Target, a CMP/dCMP-type deaminase domain-containing protein from unclassified Candidatus Saccharibacteria: MMRSRDHAKLLEDAIAYTMARYEPNRHHVICVLATGRKLYRASHLDTSGGLDVCAEPIALSNAISEGDEDFVSLISVAWDGNDDTEPWVITPCGNCRQILSEYAPNLRVIIDGDTLETATIAELLPYPYSK

Starting binder, a nanobody numbered sequentially along its chain: QVQLVESGGGLVQAGGSLRLSCAASERTLSTLVRGWFRQAPGKEREFVAAIRLLLDTTDYADSVKGRFTISRDNNKNTISLQMNSLKPEDTAVYYCAAGPPLTDDYRPEDFKHWGQGTQVTVSS

This is the structural model for those sequences.
């Protein structure tokens, strides 16, 4: 189980990259996926209508493409680019929860930016599709 | 909406001490790395010290190591800078800053929030 100090690093990394990479109508969410080896970062892709691609599957696919499936922890952070607002931790959407449940069943997801509380995929999706 | 307010500046004799404080109006994800910068007349704003609140780590500019100590009070959402063995070269406006820097270089452009500054004058 990843220690809270390591989760603090994921949060800081995700905040910094989300704010630095923000582009309106293109990308405003960064996912950071930690494995036993390294961090994999991905931005979501914001496109027309229902064609959006979430950041979590992209980060997962980046790790798999490098032959790294030792999935440990994940965080996603959003920001709307307004100087008057702050970034915030988000949880995976339902589609992403299903994908993560099939590929990374032991993954811990950081769900709160203040406490660094985590949840397992089973806690986030107790009754996955085709179970 | 985040406001940073410095206090504790003033006039002090060389060899003396001052303690600066910076209160943040709220704790947000963009305020988890906080620091102090300073700017002397005719010079660029330079890094002095930083604290990463979640990691509980600190960094200092070489010119102040061993003399300055950054600390925090989480209950008051405040950071402080204890400045000992002050030199005339430490004379500057000191700024509190908060942001999510991408690197350990602590560049001013990486910090989103800035205080108004407090004057520190060290007389010889």

The site on the target combines a helical face with neighboring loops. The helix presents a largely nonpolar strip (Ala8, Leu11, Ile15, Ala16, Met19, Ala20) bordered by Lys9, Glu12 and Tyr17. The loops supply Pro87, Trp88, Gly113 and the acidic Asp83, Asp84, Glu86 and Asp114.

All structures, and the effect of every sequence change, are computed rather than measured. Each trial makes swaps in the reference, the best binder so far, and is compared with it.

## Trial 1: positions 54 and 100

The binder takes alanine in place of Leu54 (CDR2), which rests on the target's Ala8 and Leu11, and arginine in place of Pro100 (CDR3), which covers the target's Ile15, Ala16 and Met19. The pair is computed to be highly unfavorable, and no reliable pose emerges. Alanine removes nonpolar surface and arginine brings charge to a nonpolar patch, so either could be responsible.

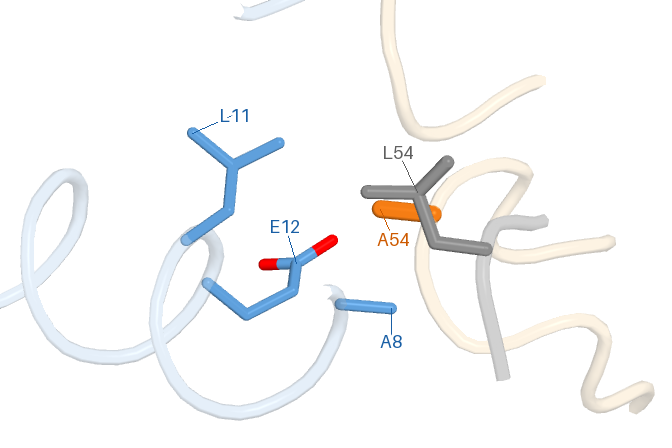
Alanine in place of Leu54 near target Ala8, Leu11 and Glu12, with the old side chain gray, the new one orange and target residues blue. Only one of the repeated predictions is pictured each time, with dashes for its possible hydrogen bonds; the discussion ignores those that don't recur across predictions.

## Trial 2: positions 29 and 52

This trial puts arginine in place of Leu29 (CDR1), nestled among the target's Leu11, Ile15, Pro87, Trp88 and Gly113, and histidine in place of Arg52 (CDR2), which forms a salt bridge with the target's Glu12. The variant scores far below the reference and cannot be placed with confidence. Histidine, shorter and mostly neutral, probably cannot sustain the bridge, and the loss of Leu29 may add to the cost.

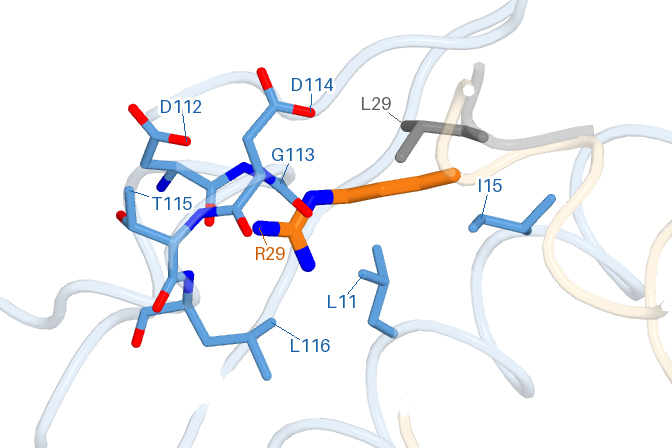
Arginine in place of Leu29, laid onto the reference pose, near target Leu11, Ile15, Gly113 and Asp114.

## Trial 3: positions 52 and 54

CDR2 receives lysine in place of Arg52, the partner of target Glu12, and isoleucine in place of Leu54, beside target Ala8 and Leu11. The predicted effect is strongly negative, with no dependable pose. Both swaps preserve chemical class, which suggests that shape matters at one or both positions: lysine lacks arginine's forked tip, and isoleucine branches nearer the backbone.

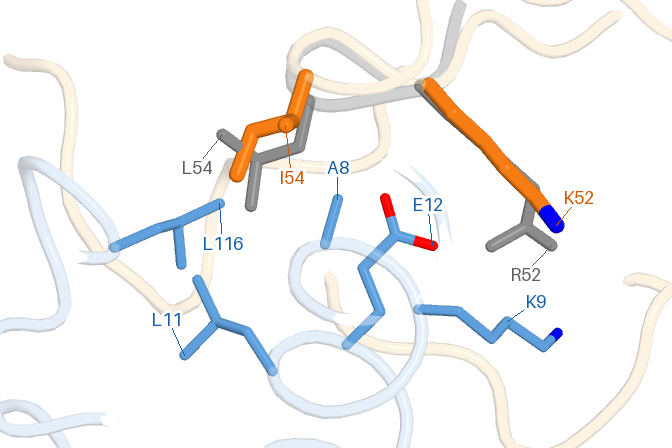
Lysine in place of Arg52 and isoleucine in place of Leu54, near target Ala8, Lys9, Leu11 and Glu12.

## Trial 4: positions 30 and 32

Two CDR1 swaps put tyrosine in place of Ser30, which touches target Met19 and hydrogen-bonds to target Glu86, and aspartate in place of Leu32, which grazes target Leu11 and Ile15. They are predicted to be very harmful and leave the pose uncertain. Tyrosine may be too bulky, and aspartate sets a negative charge near nonpolar and acidic surface.

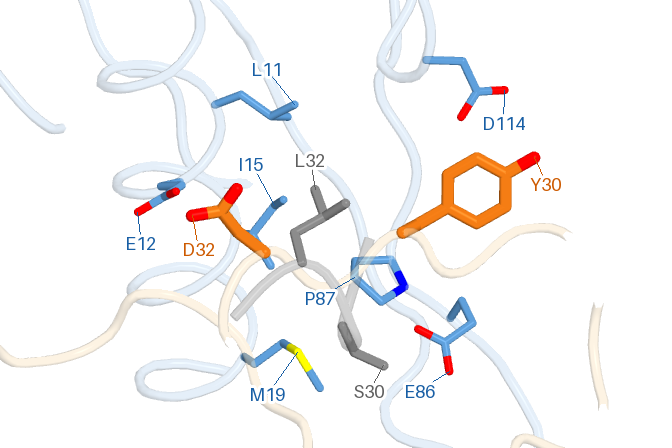
Tyrosine in place of Ser30 and aspartate in place of Leu32, laid onto the reference pose, near target Ile15, Met19 and Glu86.

## Trial 5: positions 29, 102 and 105

The swaps are phenylalanine in place of Leu29, between the target's helix and loops; valine in place of Leu102 (CDR3), against target Ala16, Tyr17 and Ala20; and lysine in place of Asp105, which has no stable contact. The variant scores below the reference. Phe29 keeps most of leucine's neighbors, and Lys105 finds no partner. Val102 touches target Ala16 and Met19 but misses Tyr17 and Ala20, so shorter reach may contribute.

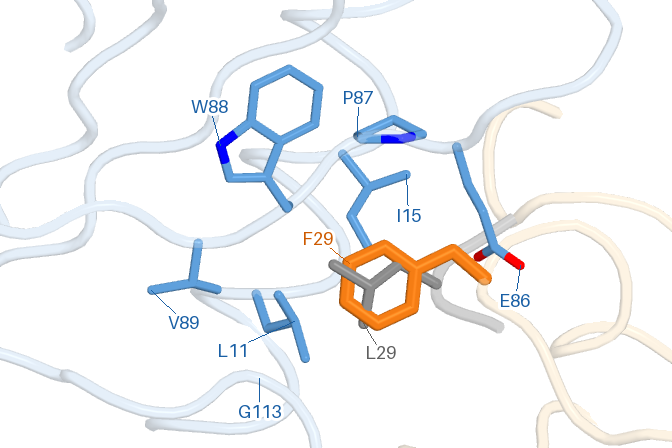
Phenylalanine in place of Leu29, near target Leu11, Ile15, Glu86 and Pro87.

## Trial 6: positions 33, 103 and 107

The binder gets isoleucine in place of Val33, which brushes target Glu12, along with serine in place of Thr103 and glutamate in place of Arg107, both without lasting contacts. The set is predicted to be harmless but no improvement, and the reference stands. The new residues engage the target no more than the old, which probably explains why even a charge reversal is tolerated.

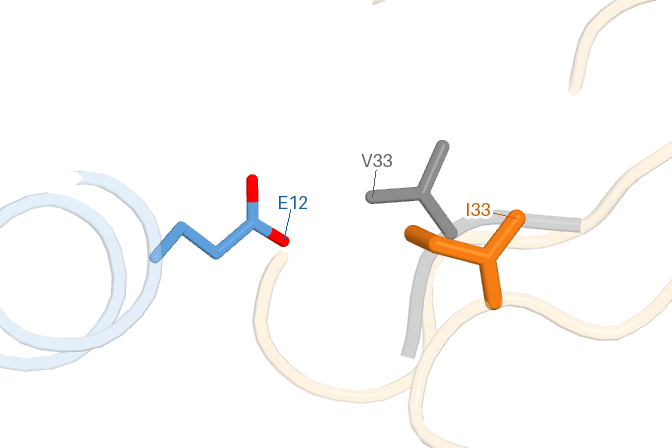
Isoleucine in place of Val33, beside target Glu12.

## Trial 7: positions 31 and 112

This trial puts arginine in place of Thr31 (CDR1), which has no steady partner, and arginine in place of Lys112 (CDR3), which touches target Met19 and Asp83, hydrogen-bonds to the Thr85 backbone and pairs with Glu86. The combination is computed to be favorable and becomes the reference.

The pose shifts. Arg31 lies against the target's Ile15, Glu86 and Gly113, hydrogen-bonds to the backbones of Pro87 and Gly113, and forms a salt bridge with Asp114, while its own backbone bonds to Glu86. Arg112 stays on target Met19 and pairs with Asp83. Binder Leu32 now reaches Met19 too, while Thr28 leaves Glu86 and Leu29 leaves Ile15. Arginine plausibly suits these acidic loops because its long stem packs while its charged tip donates hydrogen bonds, though the two swaps cannot be credited separately.

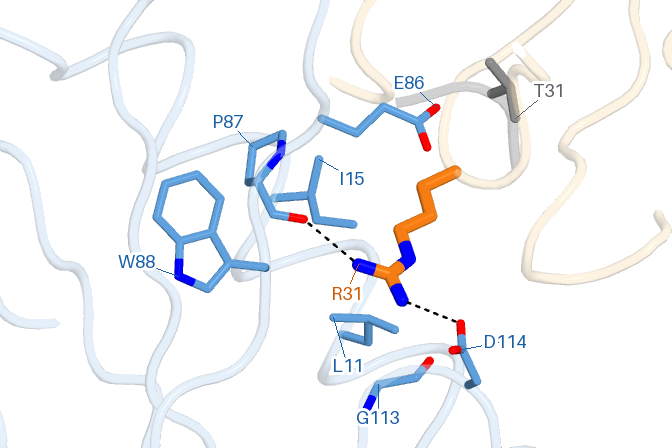
Arginine in place of Thr31, near target Ile15, Glu86, Pro87, Gly113 and Asp114.

## Trial 8: positions 29 and 55

The swaps are tyrosine in place of Leu29, now only skimming target Glu86, and lysine in place of Leu55 (CDR2), which lies on target Ala8, Lys9 and Glu12. The predicted effect is large and negative. Lys55 gains a salt bridge with Glu12 but loses Ala8, Tyr29 stays peripheral, and binder residues 30 and 31 lose hydrogen bonds to Glu86. The new charge pair apparently cannot offset these losses.

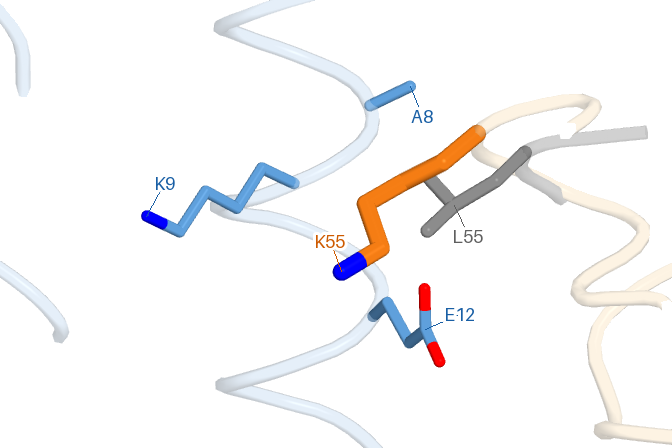
Lysine in place of Leu55, near target Ala8, Lys9 and Glu12.

## Trial 9: positions 30, 101 and 103

The binder takes lysine in place of Ser30, hydrogen-bonded to target Glu86; leucine in place of Pro101, against target Glu12, Ile15 and Ala16; and aspartate in place of Thr103, which has no stable contact. The variant scores above the reference and replaces it.

Lys30 keeps a backbone bond to Glu86 and adds a salt bridge with target Asp114, while Asp103 hydrogen-bonds to target Tyr17. Leu101 touches the helix only lightly, but binder Pro100 gains Ala16 and Leu102 gains Tyr17. The benefit may come from the new polar pairs, a better seated CDR3, or both.

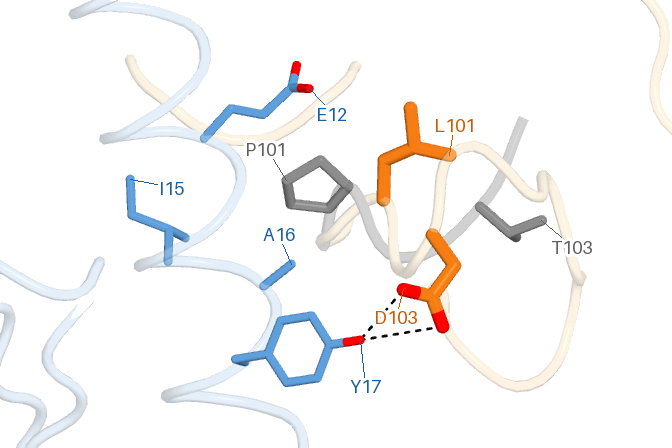
Leucine in place of Pro101 and aspartate in place of Thr103, near target Glu12, Ile15, Ala16 and Tyr17.

## Trial 10: positions 30, 101 and 107

This trial puts serine in place of Lys30, a partner of target Asp114; proline in place of Leu101, which grazes target Glu12 and Ala16; and threonine in place of the unengaged Arg107. It is computed to be unfavorable. The salt bridge from position 30 disappears, and although Pro101 sits closer to the helix, binder Pro100 and Leu102 both lose Ala16. Asp103 is still present, which suggests that position 30, 101 or both contributed to the previous gain.

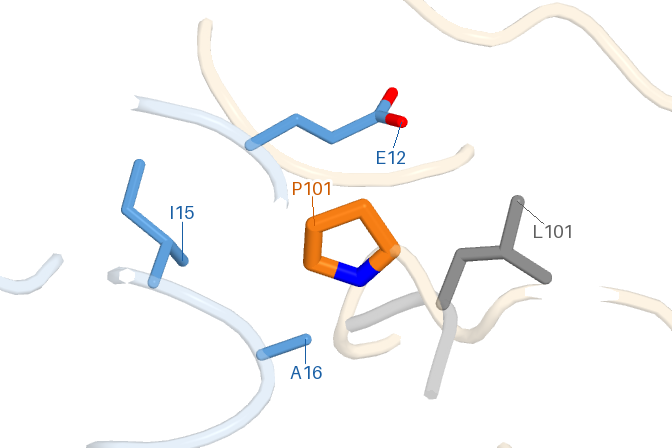
Proline in place of Leu101, near target Glu12, Ile15 and Ala16.

## Trial 11: positions 29 and 52

The swaps are asparagine in place of Leu29, at the edge of target Glu86, and serine in place of Arg52, which pairs with target Glu12 but lies near the like-charged Lys9. The result scores far below the reference. Asn29 remains marginal, Ser52 offers Glu12 only a hydrogen bond, and binder Lys30 loses Asp114. The Glu12 salt bridge may be worth more than relief from the nearby repulsion.

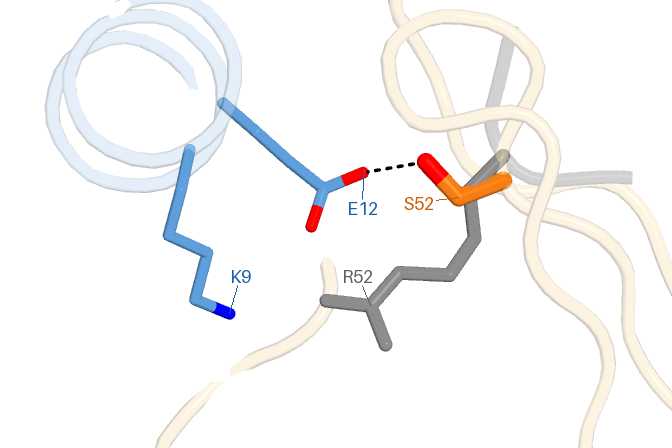
Serine in place of Arg52, near target Lys9 and Glu12.

## Trial 12: positions 30, 100 and 104

The binder receives isoleucine in place of Lys30, which bonds to target Glu86 and Asp114; tyrosine in place of Pro100, on target Ala16 and Met19; and glutamate in place of Asp104, which pairs with target Lys9 close to Glu12. The predicted effect is about neutral, and the reference is kept. Ile30 retains the backbone bond to Glu86, Tyr100 extends to Ala20, and Glu104 disengages. Either the added packing offsets the lost salt bridges, or those bridges contribute little.

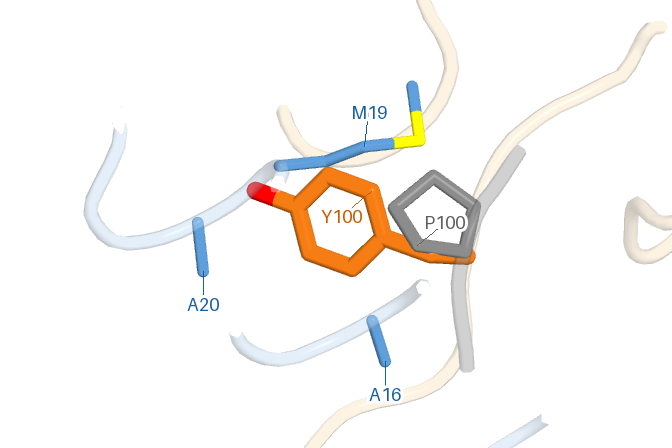
Tyrosine in place of Pro100, near target Ala16, Met19 and Ala20.

## Trial 13: positions 52, 101 and 102

This trial puts threonine in place of Arg52, paired with target Glu12; lysine in place of Leu101, lightly touching target Glu12 and Ala16; and valine in place of Leu102, on target Ala16, Tyr17 and Ala20. The set is predicted to be severely harmful. Thr52 hardly reaches Glu12, Lys101 only brushes Ala16, and Val102 again misses Tyr17. Binder Asp104 also loses target Lys9. A looser hold along the helix is a likely cause.

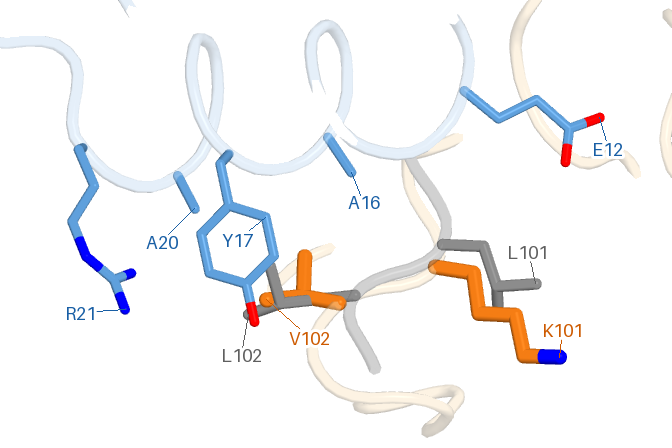
Lysine in place of Leu101 and valine in place of Leu102, near target Glu12, Ala16, Tyr17 and Ala20.

## Trial 14: positions 29 and 30

CDR1 takes valine in place of Leu29, which skims target Glu86, and histidine in place of Lys30, which bonds to target Glu86 and Asp114. The predicted effect is negative. Val29 makes no stable contact, and His30 keeps neither bond. Binder Arg31 gains a salt bridge with Glu86 but loses its backbone bond to that residue and its bond to Pro87, suggesting that the loop sits less well.

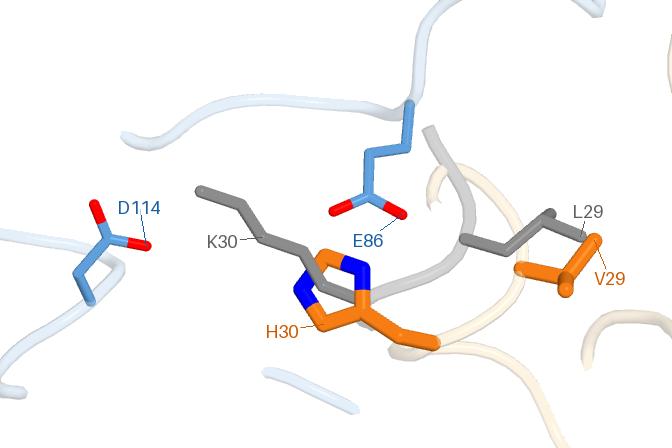
Valine in place of Leu29 and histidine in place of Lys30, near target Glu86 and Asp114.

## Trial 15: positions 31, 32 and 55

The swaps are tyrosine in place of Arg31, which links target Ile15 to the loops; tryptophan in place of Leu32, on target Met19 and Glu86; and glutamate in place of Leu55, on target Ala8 and Lys9. They are computed to be highly unfavorable, and no trustworthy pose results. Tyrosine cannot reproduce arginine's charged bonds, tryptophan may crowd the interface, and glutamate may be repelled by target Glu12.

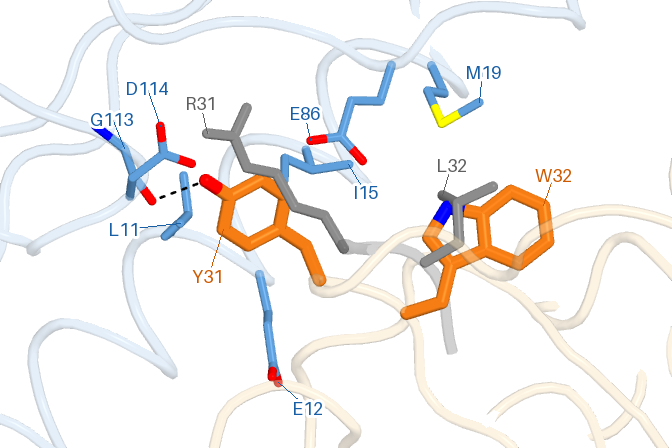
Tyrosine in place of Arg31 and tryptophan in place of Leu32, near target Ile15, Met19, Glu86 and Asp114.

## Trial 16: positions 29 and 30

The binder gets arginine in place of Leu29, marginal to target Glu86, and isoleucine in place of Lys30, bonded to target Glu86 and Asp114. The variant scores far below the reference. Arg29 pairs with Asp114, but Ile30 loses the backbone bond, and binder Arg31 loses contact with target Ile15, Pro87 and Gly113. Since Ile30 was tolerated in trial 12, suspicion falls on Arg29 or on the combination, perhaps through displacement of Arg31.

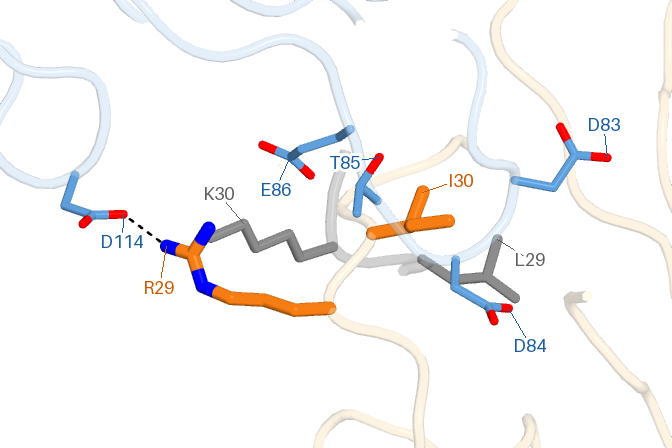
Arginine in place of Leu29 and isoleucine in place of Lys30, with the old binder laid onto the new pose, near target Glu86 and Asp114.

## Trial 17: positions 30, 32 and 101

This trial puts serine in place of Lys30, a partner of target Asp114; valine in place of Leu32, which touches target Met19 and bonds to Glu86 through its backbone; and proline in place of Leu101, near target Glu12 and Ala16. The predicted effect is strongly negative. Ser30 bonds only to Glu86, and Val32 gives up both Met19 and the backbone bond. Pro101 meets the helix, while binder Pro100 loses Ala16 and Leu102 loses Tyr17 and Ala20. Trial 10 shares two of these swaps and falls less far, which points to Val32 as an added cost.

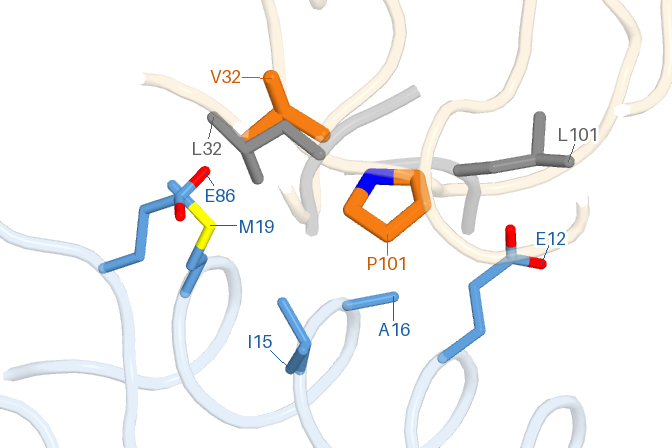
Valine in place of Leu32 and proline in place of Leu101, near target Glu12, Ile15, Ala16, Met19 and Glu86.

## The resulting design

The best design is that of trial 9, which carries Arg31 and Arg112 from trial 7 together with Lys30, Leu101 and Asp103. It scores far above the starting binder, and its interface is predicted with confidence.

Final sequence: QVQLVESGGGLVQAGGSLRLSCAASERTLKRLVRGWFRQAPGKEREFVAAIRLLLDTTDYADSVKGRFTISRDNNKNTISLQMNSLKPEDTAVYYCAAGPLLDDDYRPEDFRHWGQGTQVTVSS

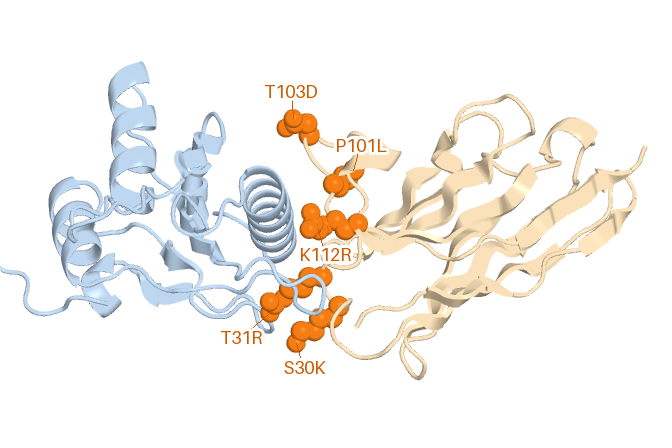
The whole final complex, with the target pale blue, the binder pale orange and the side chains that differ from the start as orange spheres.

## What the predictions favor

At the target's acidic loops, the predictions favor long, positively charged side chains: binder Arg31 reaching Asp114 and the backbones of Pro87 and Gly113, and Arg112 reaching Asp83. The backbone of binder residues 30 to 32 bonds to target Glu86, and keeping that arrangement appears more important than Lys30's own salt bridge.

Along the target's helix, they favor nonpolar cover from binder Leu32, Leu54, Leu55, Pro100 and Leu102, with Arg52 paired to target Glu12 and Asp103 bonded to target Tyr17. Position 100 can accommodate tyrosine, and leucine appears preferable to proline at 101.

Because swaps always come in groups, the cautions rest on recurring patterns. Every variant that replaces Arg52 or Leu29, 32, 54, 55 or 102 scores lower, although contacts do not explain why Leu29 should matter in the final pose. The predictions argue against shortening these leucines, placing charge on the nonpolar strip, or adding a salt bridge at the expense of existing packing and backbone hydrogen bonds.